# Minibinder design against a DUF4174 domain-containing protein

A tryptophan on a surface loop marked one side of the binding site on the target, a DUF4174 domain-containing protein from Rhodobacterales. All structures here were modelled, so every effect on binding is a prediction rather than a measurement.

Target sequence: MKPILTAVFAGLFALPLTAQEAADTIATVPGPSIFIDGTDVELKQFLWKNRPLIVFADSPDDPRFVQQMELLTKRADELAQRDVVVLTDTDPDARGPLRQRLHPRGFMLVLMVKDGTIYLRKPLPWDVREISRTIDKLPMRQQEIRERRAAPGADKTTGPS

Starting binder, 63 residues: MTEIEATIEEMREHGKSEATVRAYIQQMAEMGMMEDMPDYTEEERERPRQAAELYEKLERADQ

Modelled complex:
């Protein structure tokens, strides 16, 4: 029986284990994962910390969902630099809190600002460069960049922690 | 206390600088002027409107 890793650190490297019988034991290099199951999530935990990017689809096999997740995964560090968290919901039958608020039809992206206000809706996959550019135009994002430049180690231009 | 004022106090409790608070007010004011606003709750519609009024006052004060 293979161990199943479901921790927030999914996608991290793990040392090989000979734990054929081991429970949920895959240990990975520690690091934040921005990908979270959004089917039963409340947004208050992200308030003033993160910009939720919610990815809705009717199933995990929707070609647009698969494409979107590939795009996001390849450039997750750019999203993390902008405090993005990716919340996925491919189970419309669960009627989770985000679906009840946002009423998606089929594939839909929703980008929120840090107070949970909806900024944009997109019905098609969205490239991370375009997502990043859109966020970088926000006054709060511009201020975050200015504050990082003024802090000790001001030669850093990467996203916040 | 208005909705925007309550939100500003919440930001301060989360350690946001006054410059960041000002940037938030500007951001919400700009979003409130969008022609096609998202599906906001009634409470969510209050903040953008109030932010537009407050941002205008802040701009005048900087003159």

In the starting model, the binder's first helix lay against the target's Trp48. Its second helix ran past the target's Leu138, Pro139, Met140 and Gln143, while the following loop and third helix reached the target's Arg101 and the stretch from Asp115 to Arg121. Each step made one or more swaps in the working design, meaning the best binder up to that point.

Step 1. The binder received aspartate in place of Glu10, methionine in place of Ala23 and tyrosine in place of Gln27. Glu10 had touched the target's Trp48, and the other two its Pro139 and Met140. The variant's affinity was estimated to be far lower than that of the starting design. It could not be placed reliably on the target. Larger side chains may have crowded the second helix's binding face, but no swap was isolated.

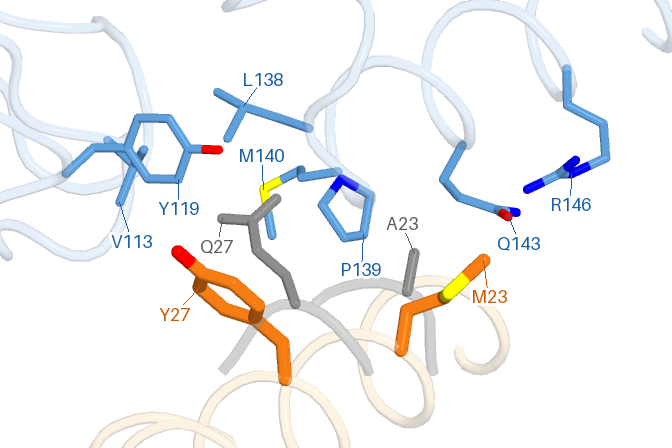
Tyrosine in place of Gln27 and methionine in place of Ala23 near the target's Leu138, Pro139, Met140 and Gln143, with old side chains gray, new ones orange and target residues blue. Dashes in these pictures mark polar contacts in a single prediction; some don't hold up in repeat predictions, and the text doesn't count them.

Step 2. Alanine went in place of His14, aspartate in place of Met33 and glutamate in place of Asp39. His14 had rested on the target's Trp48, Met33 had no regular partner, and Asp39 had formed a salt bridge with the target's Arg121. Under these swaps, predicted affinity hardly moved, and the working design stayed. Ala14 left the tryptophan, binder Lys16 lost its hydrogen bond there, and Glu39 only grazed the target's His103 and Arg121, suggesting that the lost interactions were dispensable.

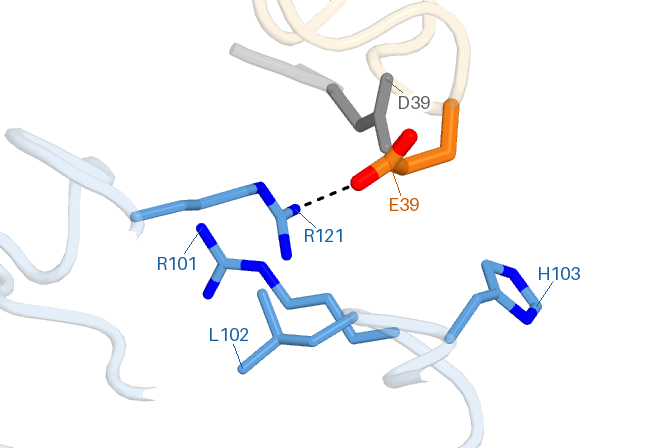
Glutamate in place of Asp39, with the target's Arg101, His103 and Arg121.

Step 3. The loop after the second helix took arginine in place of Met34, which had brushed the target's Tyr119, and proline in place of Asp39, the partner of its Arg121. Set against the working design, this variant was a stronger predicted binder, and both swaps were kept. Arg34 made no lasting contact and Pro39 scarcely reached Arg121, so the contacts did not explain the gain.

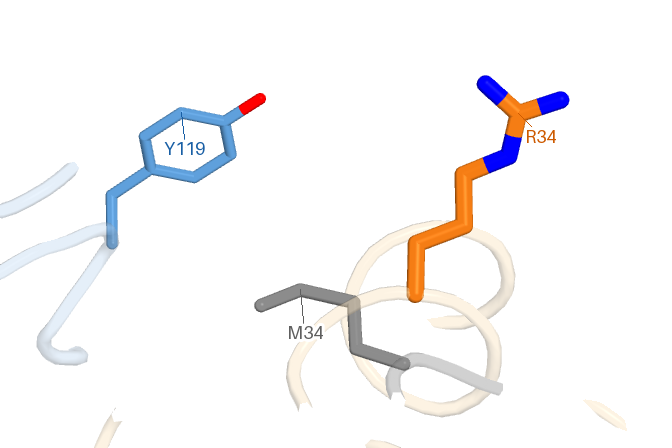
Arginine in place of Met34, with the target's Tyr119.

Step 4. The third helix took tyrosine in place of Arg47, which had formed a salt bridge with the target's Asp115. Modelled target engagement was reduced, and the swap was dropped. Tyr47 only skimmed Asp115, and binder Glu44 lost its salt bridge to the target's Arg101. A neutral ring probably could not stand in for the positive charge.

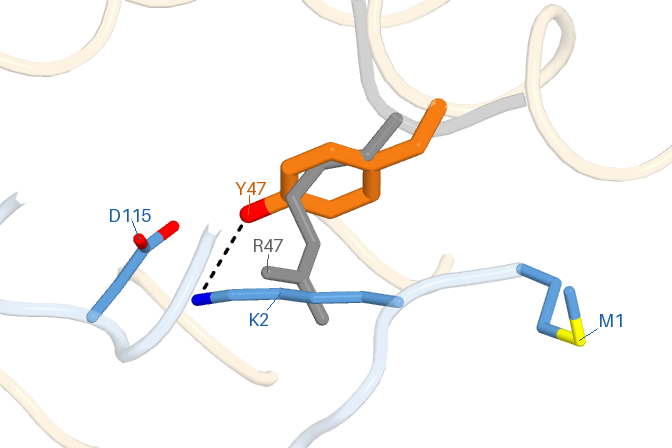
Tyrosine in place of Arg47 near the target's Met1, Lys2 and Asp115, with the old binder laid onto the new pose.

Step 5. Glycine went in place of Ala19, a second-helix residue lightly touching the target's Gln143. Judged against the working design, the predicted hold was neither firmer nor looser, and alanine stayed. Gly19 kept that light touch and binder Pro38 met the target's Tyr119. The methyl group apparently contributed little.

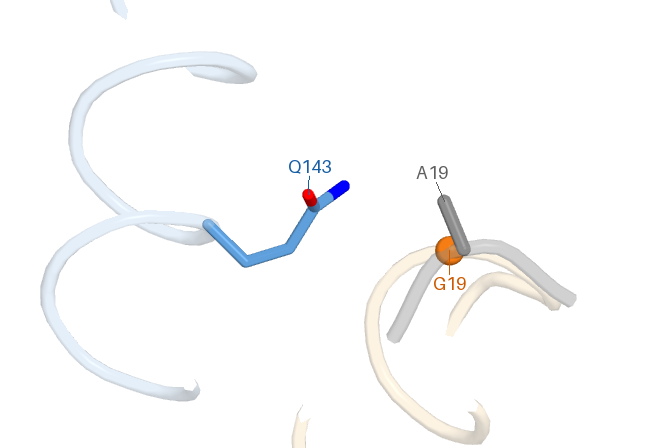
Glycine in place of Ala19, with the target's Gln143.

Step 6. The second helix took tryptophan in place of Thr20, which had hydrogen-bonded to the target's Glu147. Affinity was estimated to be lower than that of the working design, so threonine remained. The ring lay against the target's Met140, Gln143 and Glu144, but this broader contact seemingly did not repay the loss of a small hydroxyl suited to the carboxylate.

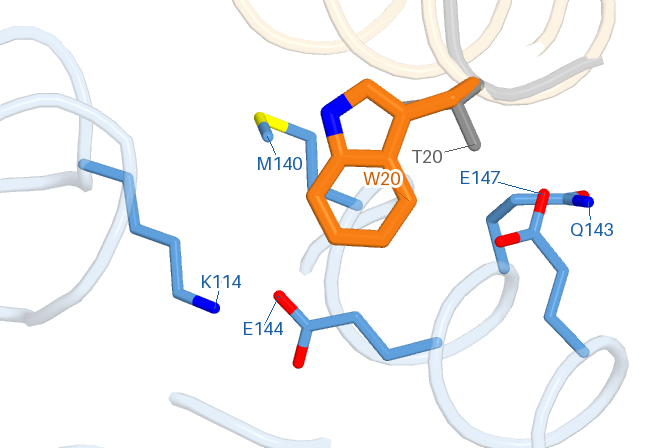
Tryptophan in place of Thr20, with the target's Met140, Gln143, Glu144 and Glu147.

Step 7. Tyrosine went in place of Glu35, a loop residue without a steady target partner. Under this swap, computed affinity stayed about level, and it was not retained. Tyr35 found no partner either, which probably explained the indifference. Binder Lys16 came near the target's similarly charged Lys114 without evident cost.

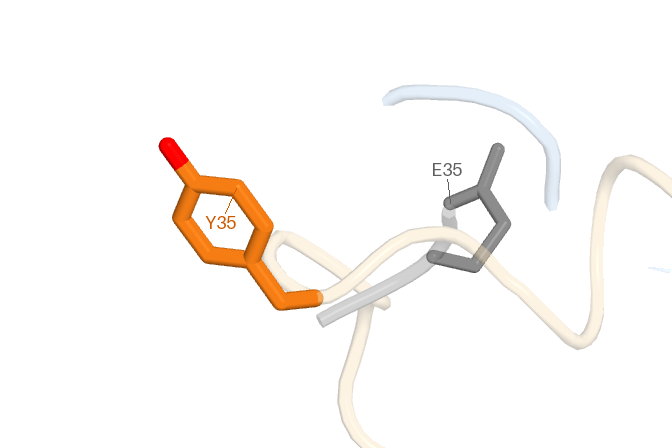
Tyrosine in place of Glu35, with the old binder laid onto the new pose and no target residue close enough to draw.

Step 8. The swaps were arginine in place of Lys16, arginine in place of Gln27 and proline in place of Arg47. The old residues had respectively brushed the target's Trp48, hydrogen-bonded to its Met140 backbone and paired with its Asp115. Set against the working design, the variant was predicted to be a far weaker binder and was discarded. No dependable arrangement emerged. Proline could not keep the salt bridge and may have distorted the third helix, though the other swaps could also have contributed.

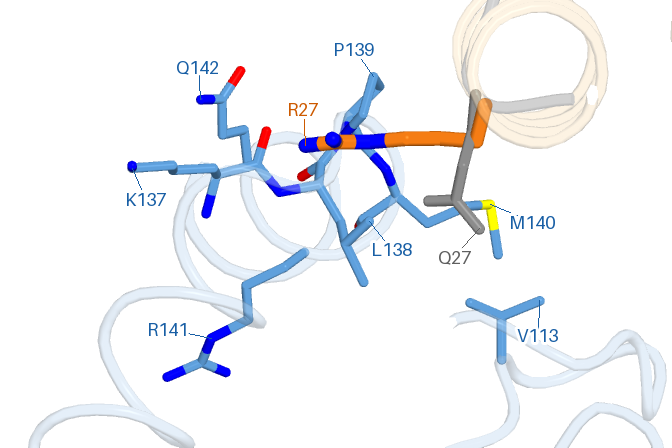
Arginine in place of Gln27 near the target's Leu138, Pro139, Met140 and Arg141, with the variant laid onto the earlier pose.

Step 9. Phenylalanine went in place of His14, by now without a stable contact, and glutamate in place of Gln27, which had lain against the target's Leu138, Pro139 and Met140. Predicted engagement was comparable to that of the working design, and neither swap was adopted. Phe14 met the target's Trp48 and Lys49. Glu27 preserved glutamine's contacts, including the Met140 backbone hydrogen bond, presumably because it offered an accepting oxygen at the same reach.

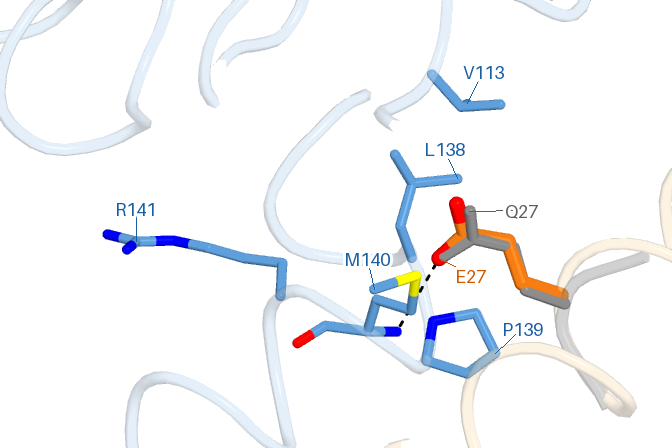
Glutamate in place of Gln27, with the target's Leu138, Pro139, Met140 and Arg141.

Step 10. The second helix took glutamine in place of Ala23, which had nestled against the target's Pro139, Met140 and Gln143. Judged against the working design, the modelled hold was looser, and alanine stayed. Gln23 lost the Met140 contact, although binder Arg47 gained a hydrogen bond to the target's Asp115 backbone. The space probably suited a small side chain, consistent with step 1.

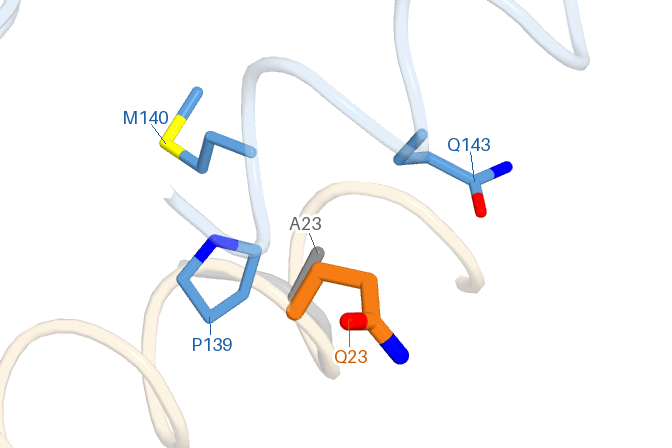
Glutamine in place of Ala23, with the target's Pro139, Met140 and Gln143.

Step 11. Phenylalanine in place of His14 and glutamate in place of Gln27 were combined with proline in place of Met37. Of the old residues, only Gln27 had steadily touched the target, from Leu138 to Met140. Affinity was estimated to be higher than that of the working design, and all three were carried forward. Phe14 and Glu27 behaved as in step 9, so the comparison pointed to Pro37, at least alongside those swaps. It had no steady contact but may have stiffened the loop, where binder Pro39 now rested on the target's Arg121.

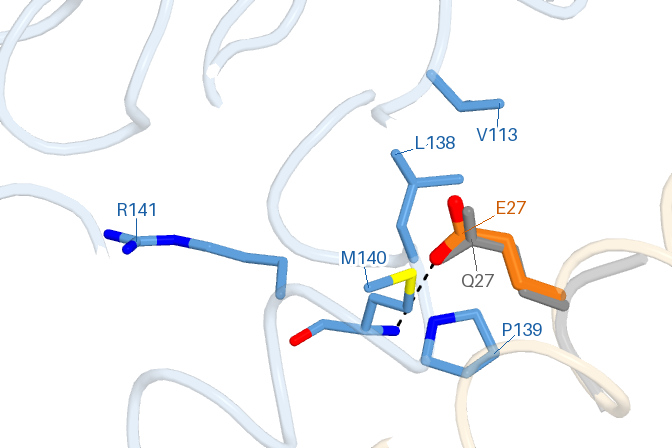
Glutamate in place of Gln27, with the target's Val113, Leu138, Pro139 and Met140.

Step 12. Phenylalanine went in place of Glu27 and isoleucine in place of Arg34. In the working design, these had hydrogen-bonded to the target's backbone at Met140 and Tyr119, respectively. Under the pair, predicted affinity fell steeply, and both were dropped. The binder sat differently, with Phe27 on the target's Pro123 and Ile34 unengaged. Neither nonpolar side chain could make the former hydrogen bond, a plausible cause, though their shares were unresolved.

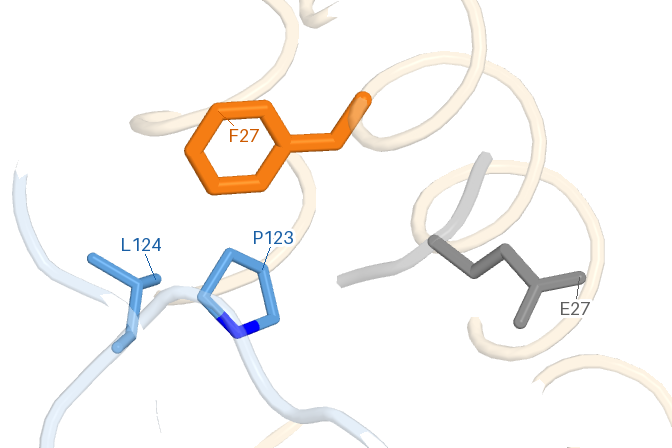
Phenylalanine in place of Glu27 near the target's Pro123 and Leu124, with the old binder laid onto the new pose.

Step 13. The loop took proline in place of Arg34, the partner of the target's Tyr119 backbone. Set against the working design, the variant was a much weaker predicted binder and was set aside. Its position on the target was uncertain. Proline cannot donate a hydrogen bond and restricts the backbone, and either property could have mattered.

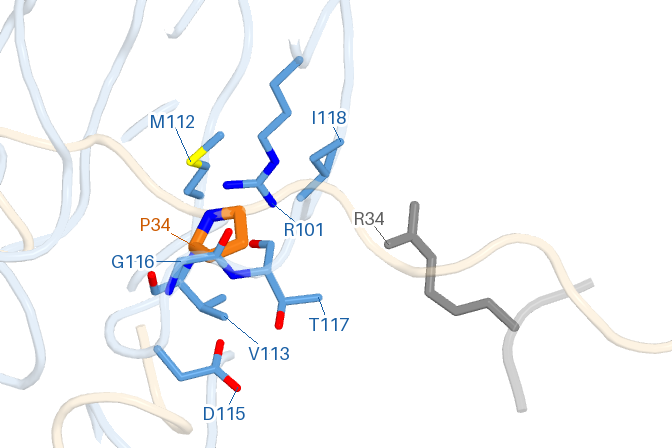
Proline in place of Arg34 near the target's Asp115, Thr117 and Ile118, with the variant laid onto the earlier pose.

Step 14. The binder received tyrosine in place of Phe14, isoleucine in place of Tyr24 and aspartate in place of Glu44. Phe14 had covered the target's Trp48 and Lys49, Tyr24 had touched its Trp48 and Met140 while hydrogen-bonding to its Asp115, and Glu44 had paired with its Arg101. Computed engagement was greatly reduced, and nothing was kept. Tyr14 preserved its contacts, but Ile24 lost Asp115 and Asp44 lost Arg101. Binder Ala23 and Glu27 also stopped packing against Met140, and binder Met28 against the target's Thr117. The shorter side chains at 24 and 44 were likely causes, though neither was tested alone.

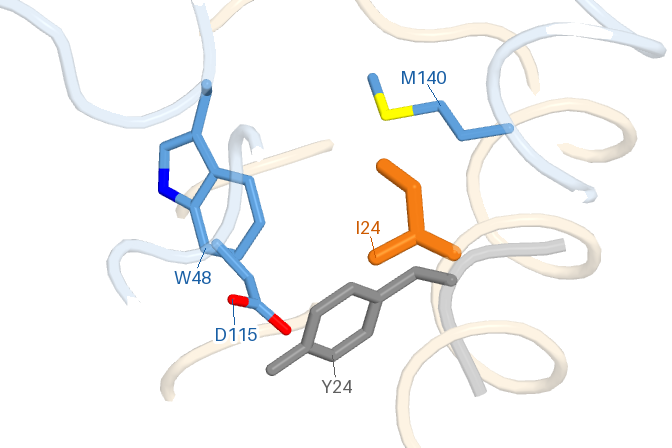
Isoleucine in place of Tyr24, with the target's Trp48, Asp115 and Met140.

Step 15. Histidine went in place of Phe14, which had lain on the target's Trp48 and Lys49, and isoleucine in place of Val21, which had no regular partner. Judged against the working design, the expected hold was neither firmer nor looser, so neither swap was taken up. Neither new residue steadily touched the target, suggesting again that the contacts at position 14 added little.

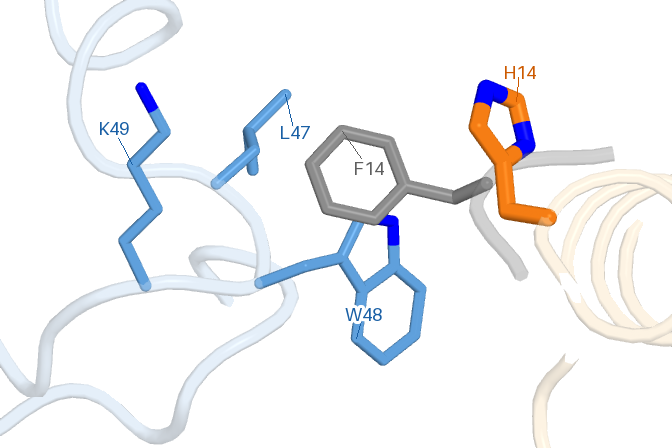
Histidine in place of Phe14, with the target's Leu47, Trp48 and Lys49.

Step 16. The swaps were threonine in place of Met28, which had leaned on the target's Thr117, and tyrosine in place of Arg34, which had hydrogen-bonded to its Tyr119 backbone. Affinity was estimated to be far below that of the working design, which was retained. Thr28 and Tyr34 merely brushed the target's Asp115 and Tyr119, respectively, and binder Pro39 came away from the target's Arg121. Lost packing, the lost hydrogen bond or both may have been responsible.

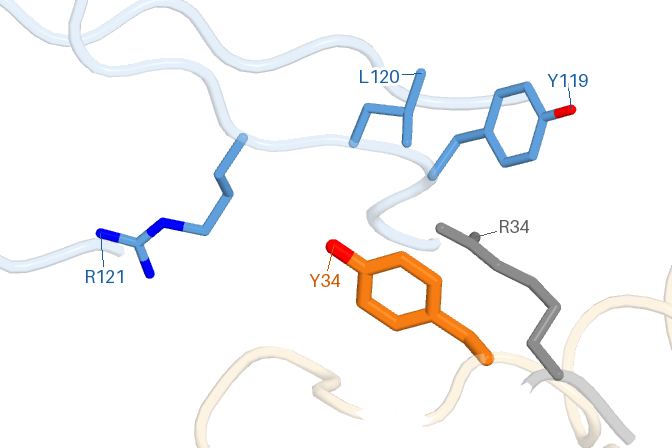
Tyrosine in place of Arg34, with the target's Tyr119, Leu120 and Arg121.

Step 17. Tryptophan went in place of Ala23, asparagine in place of Glu27 and serine in place of Tyr40. The first two had sat against the target's Pro139 and Met140, while Tyr40 had touched its Thr117 and hydrogen-bonded to its Ile118 backbone. Under these swaps, predicted affinity dropped sharply, and none was kept. No trustworthy binding geometry resulted. Bulk at 23, shorter reach at 27 and the missing ring at 40 were all possible reasons.

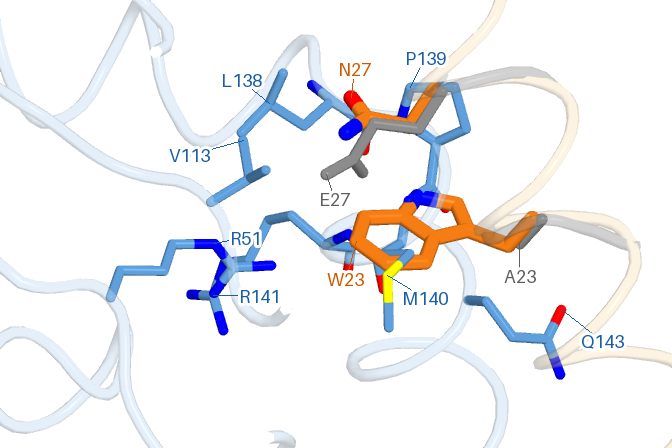
Asparagine in place of Glu27 and tryptophan in place of Ala23 near the target's Pro139, Met140 and Gln143, with the variant laid onto the earlier pose.

Step 18. The loop took isoleucine in place of Pro38, which had rested against the target's Ile118. Set against the working design, the variant was modelled as a weaker binder, and proline stayed. Ile38 made only glancing contact with Ile118, although binder Arg34 gained packing against the target's Tyr119. Proline's ring had probably held the loop in a shape that fitted this surface.

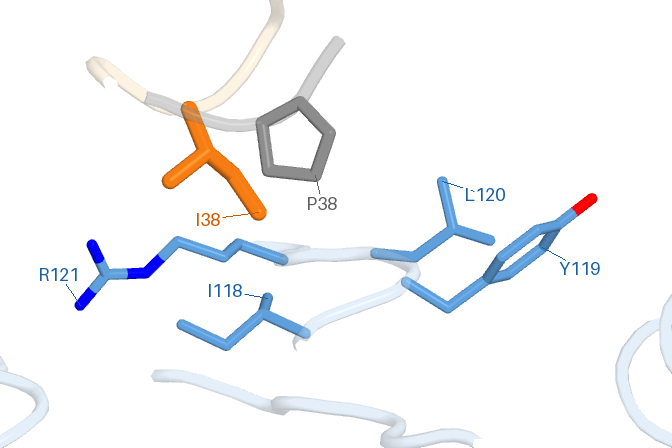
Isoleucine in place of Pro38, with the target's Ile118, Tyr119 and Arg121.

Step 19. The third helix took methionine in place of the binder's Pro48, which had just reached the target's Thr117. Predicted engagement improved relative to the working design, and the swap was kept. Met48 touched Thr117 just as lightly. Binder Lys16, Arg34 and Glu44 gained packing against the target's Trp48, Tyr119 and Thr117, respectively, while binder Met28 left Thr117, Pro39 left the target's Arg121, and Tyr40 lost its hydrogen bond. These mixed changes gave no clear explanation, although removing a proline may have let the helix settle.

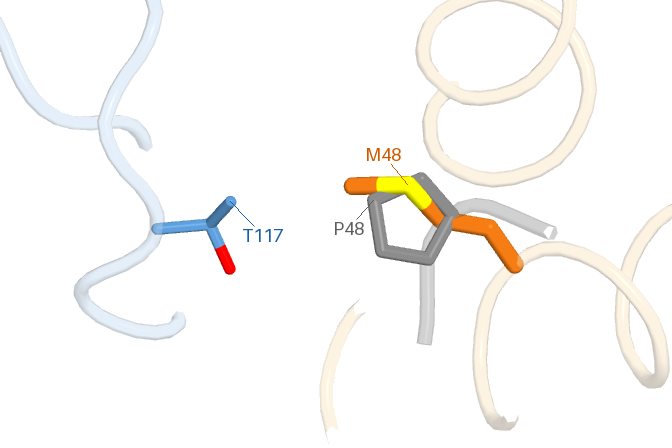
Methionine in place of the binder's Pro48, with the target's Thr117.

The best design overall came from step 19. It carried Phe14, Glu27, Arg34, Pro37, Pro39 and Met48, had a confidently modelled interface, and was predicted to bind far better than the start.

Final binder: MTEIEATIEEMREFGKSEATVRAYIQEMAEMGMREDPPPYTEEERERMRQAAELYEKLERADQ

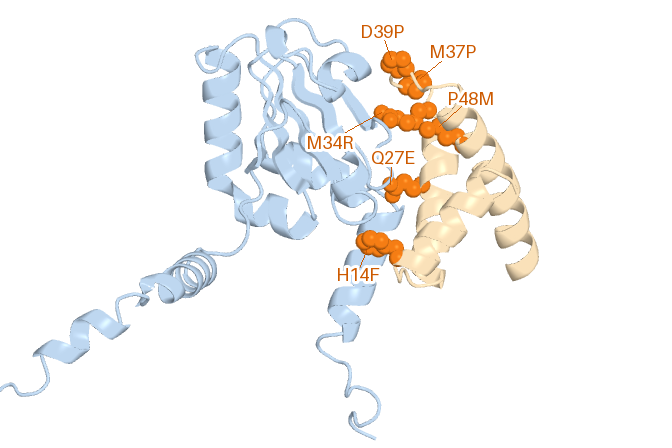
The whole final complex, with the target pale blue, the binder pale orange and side chains that differ from the start shown as orange spheres.

For this target, the predictions favored a closely fitted second helix. That meant a small hydrogen-bond donor at binder position 20 for the target's Glu147, and alanine at 23 against its Pro139 and Met140. Combined swaps also pointed, less directly, to tyrosine at 24 for the target's Trp48 and Asp115, and glutamine or glutamate at 27 for its Met140 backbone. Binder Thr7, Glu10 and Met11 covered the target's Trp48, and binder Met31 lay on its Val113, Thr117 and Tyr119, though none was tested alone.

Beyond that helix, the predictions favored arginine at binder position 34 beside the target's Tyr119, a proline-rich loop at 37 to 39, and methionine over proline at 48. They also favored arginine at 47 opposite the target's Asp115 and, less certainly, glutamate at 44 opposite its Arg101. Binder positions 14, 19, 21, 33 and 35 appeared tolerant. The changes to avoid, on the same computed evidence, were bulk at 20 or 23, proline at 34, and loss of Pro38 or of the charge at 47. Aromatic residues, arginine and asparagine at 27 were suspect too, although each appeared only alongside other swaps.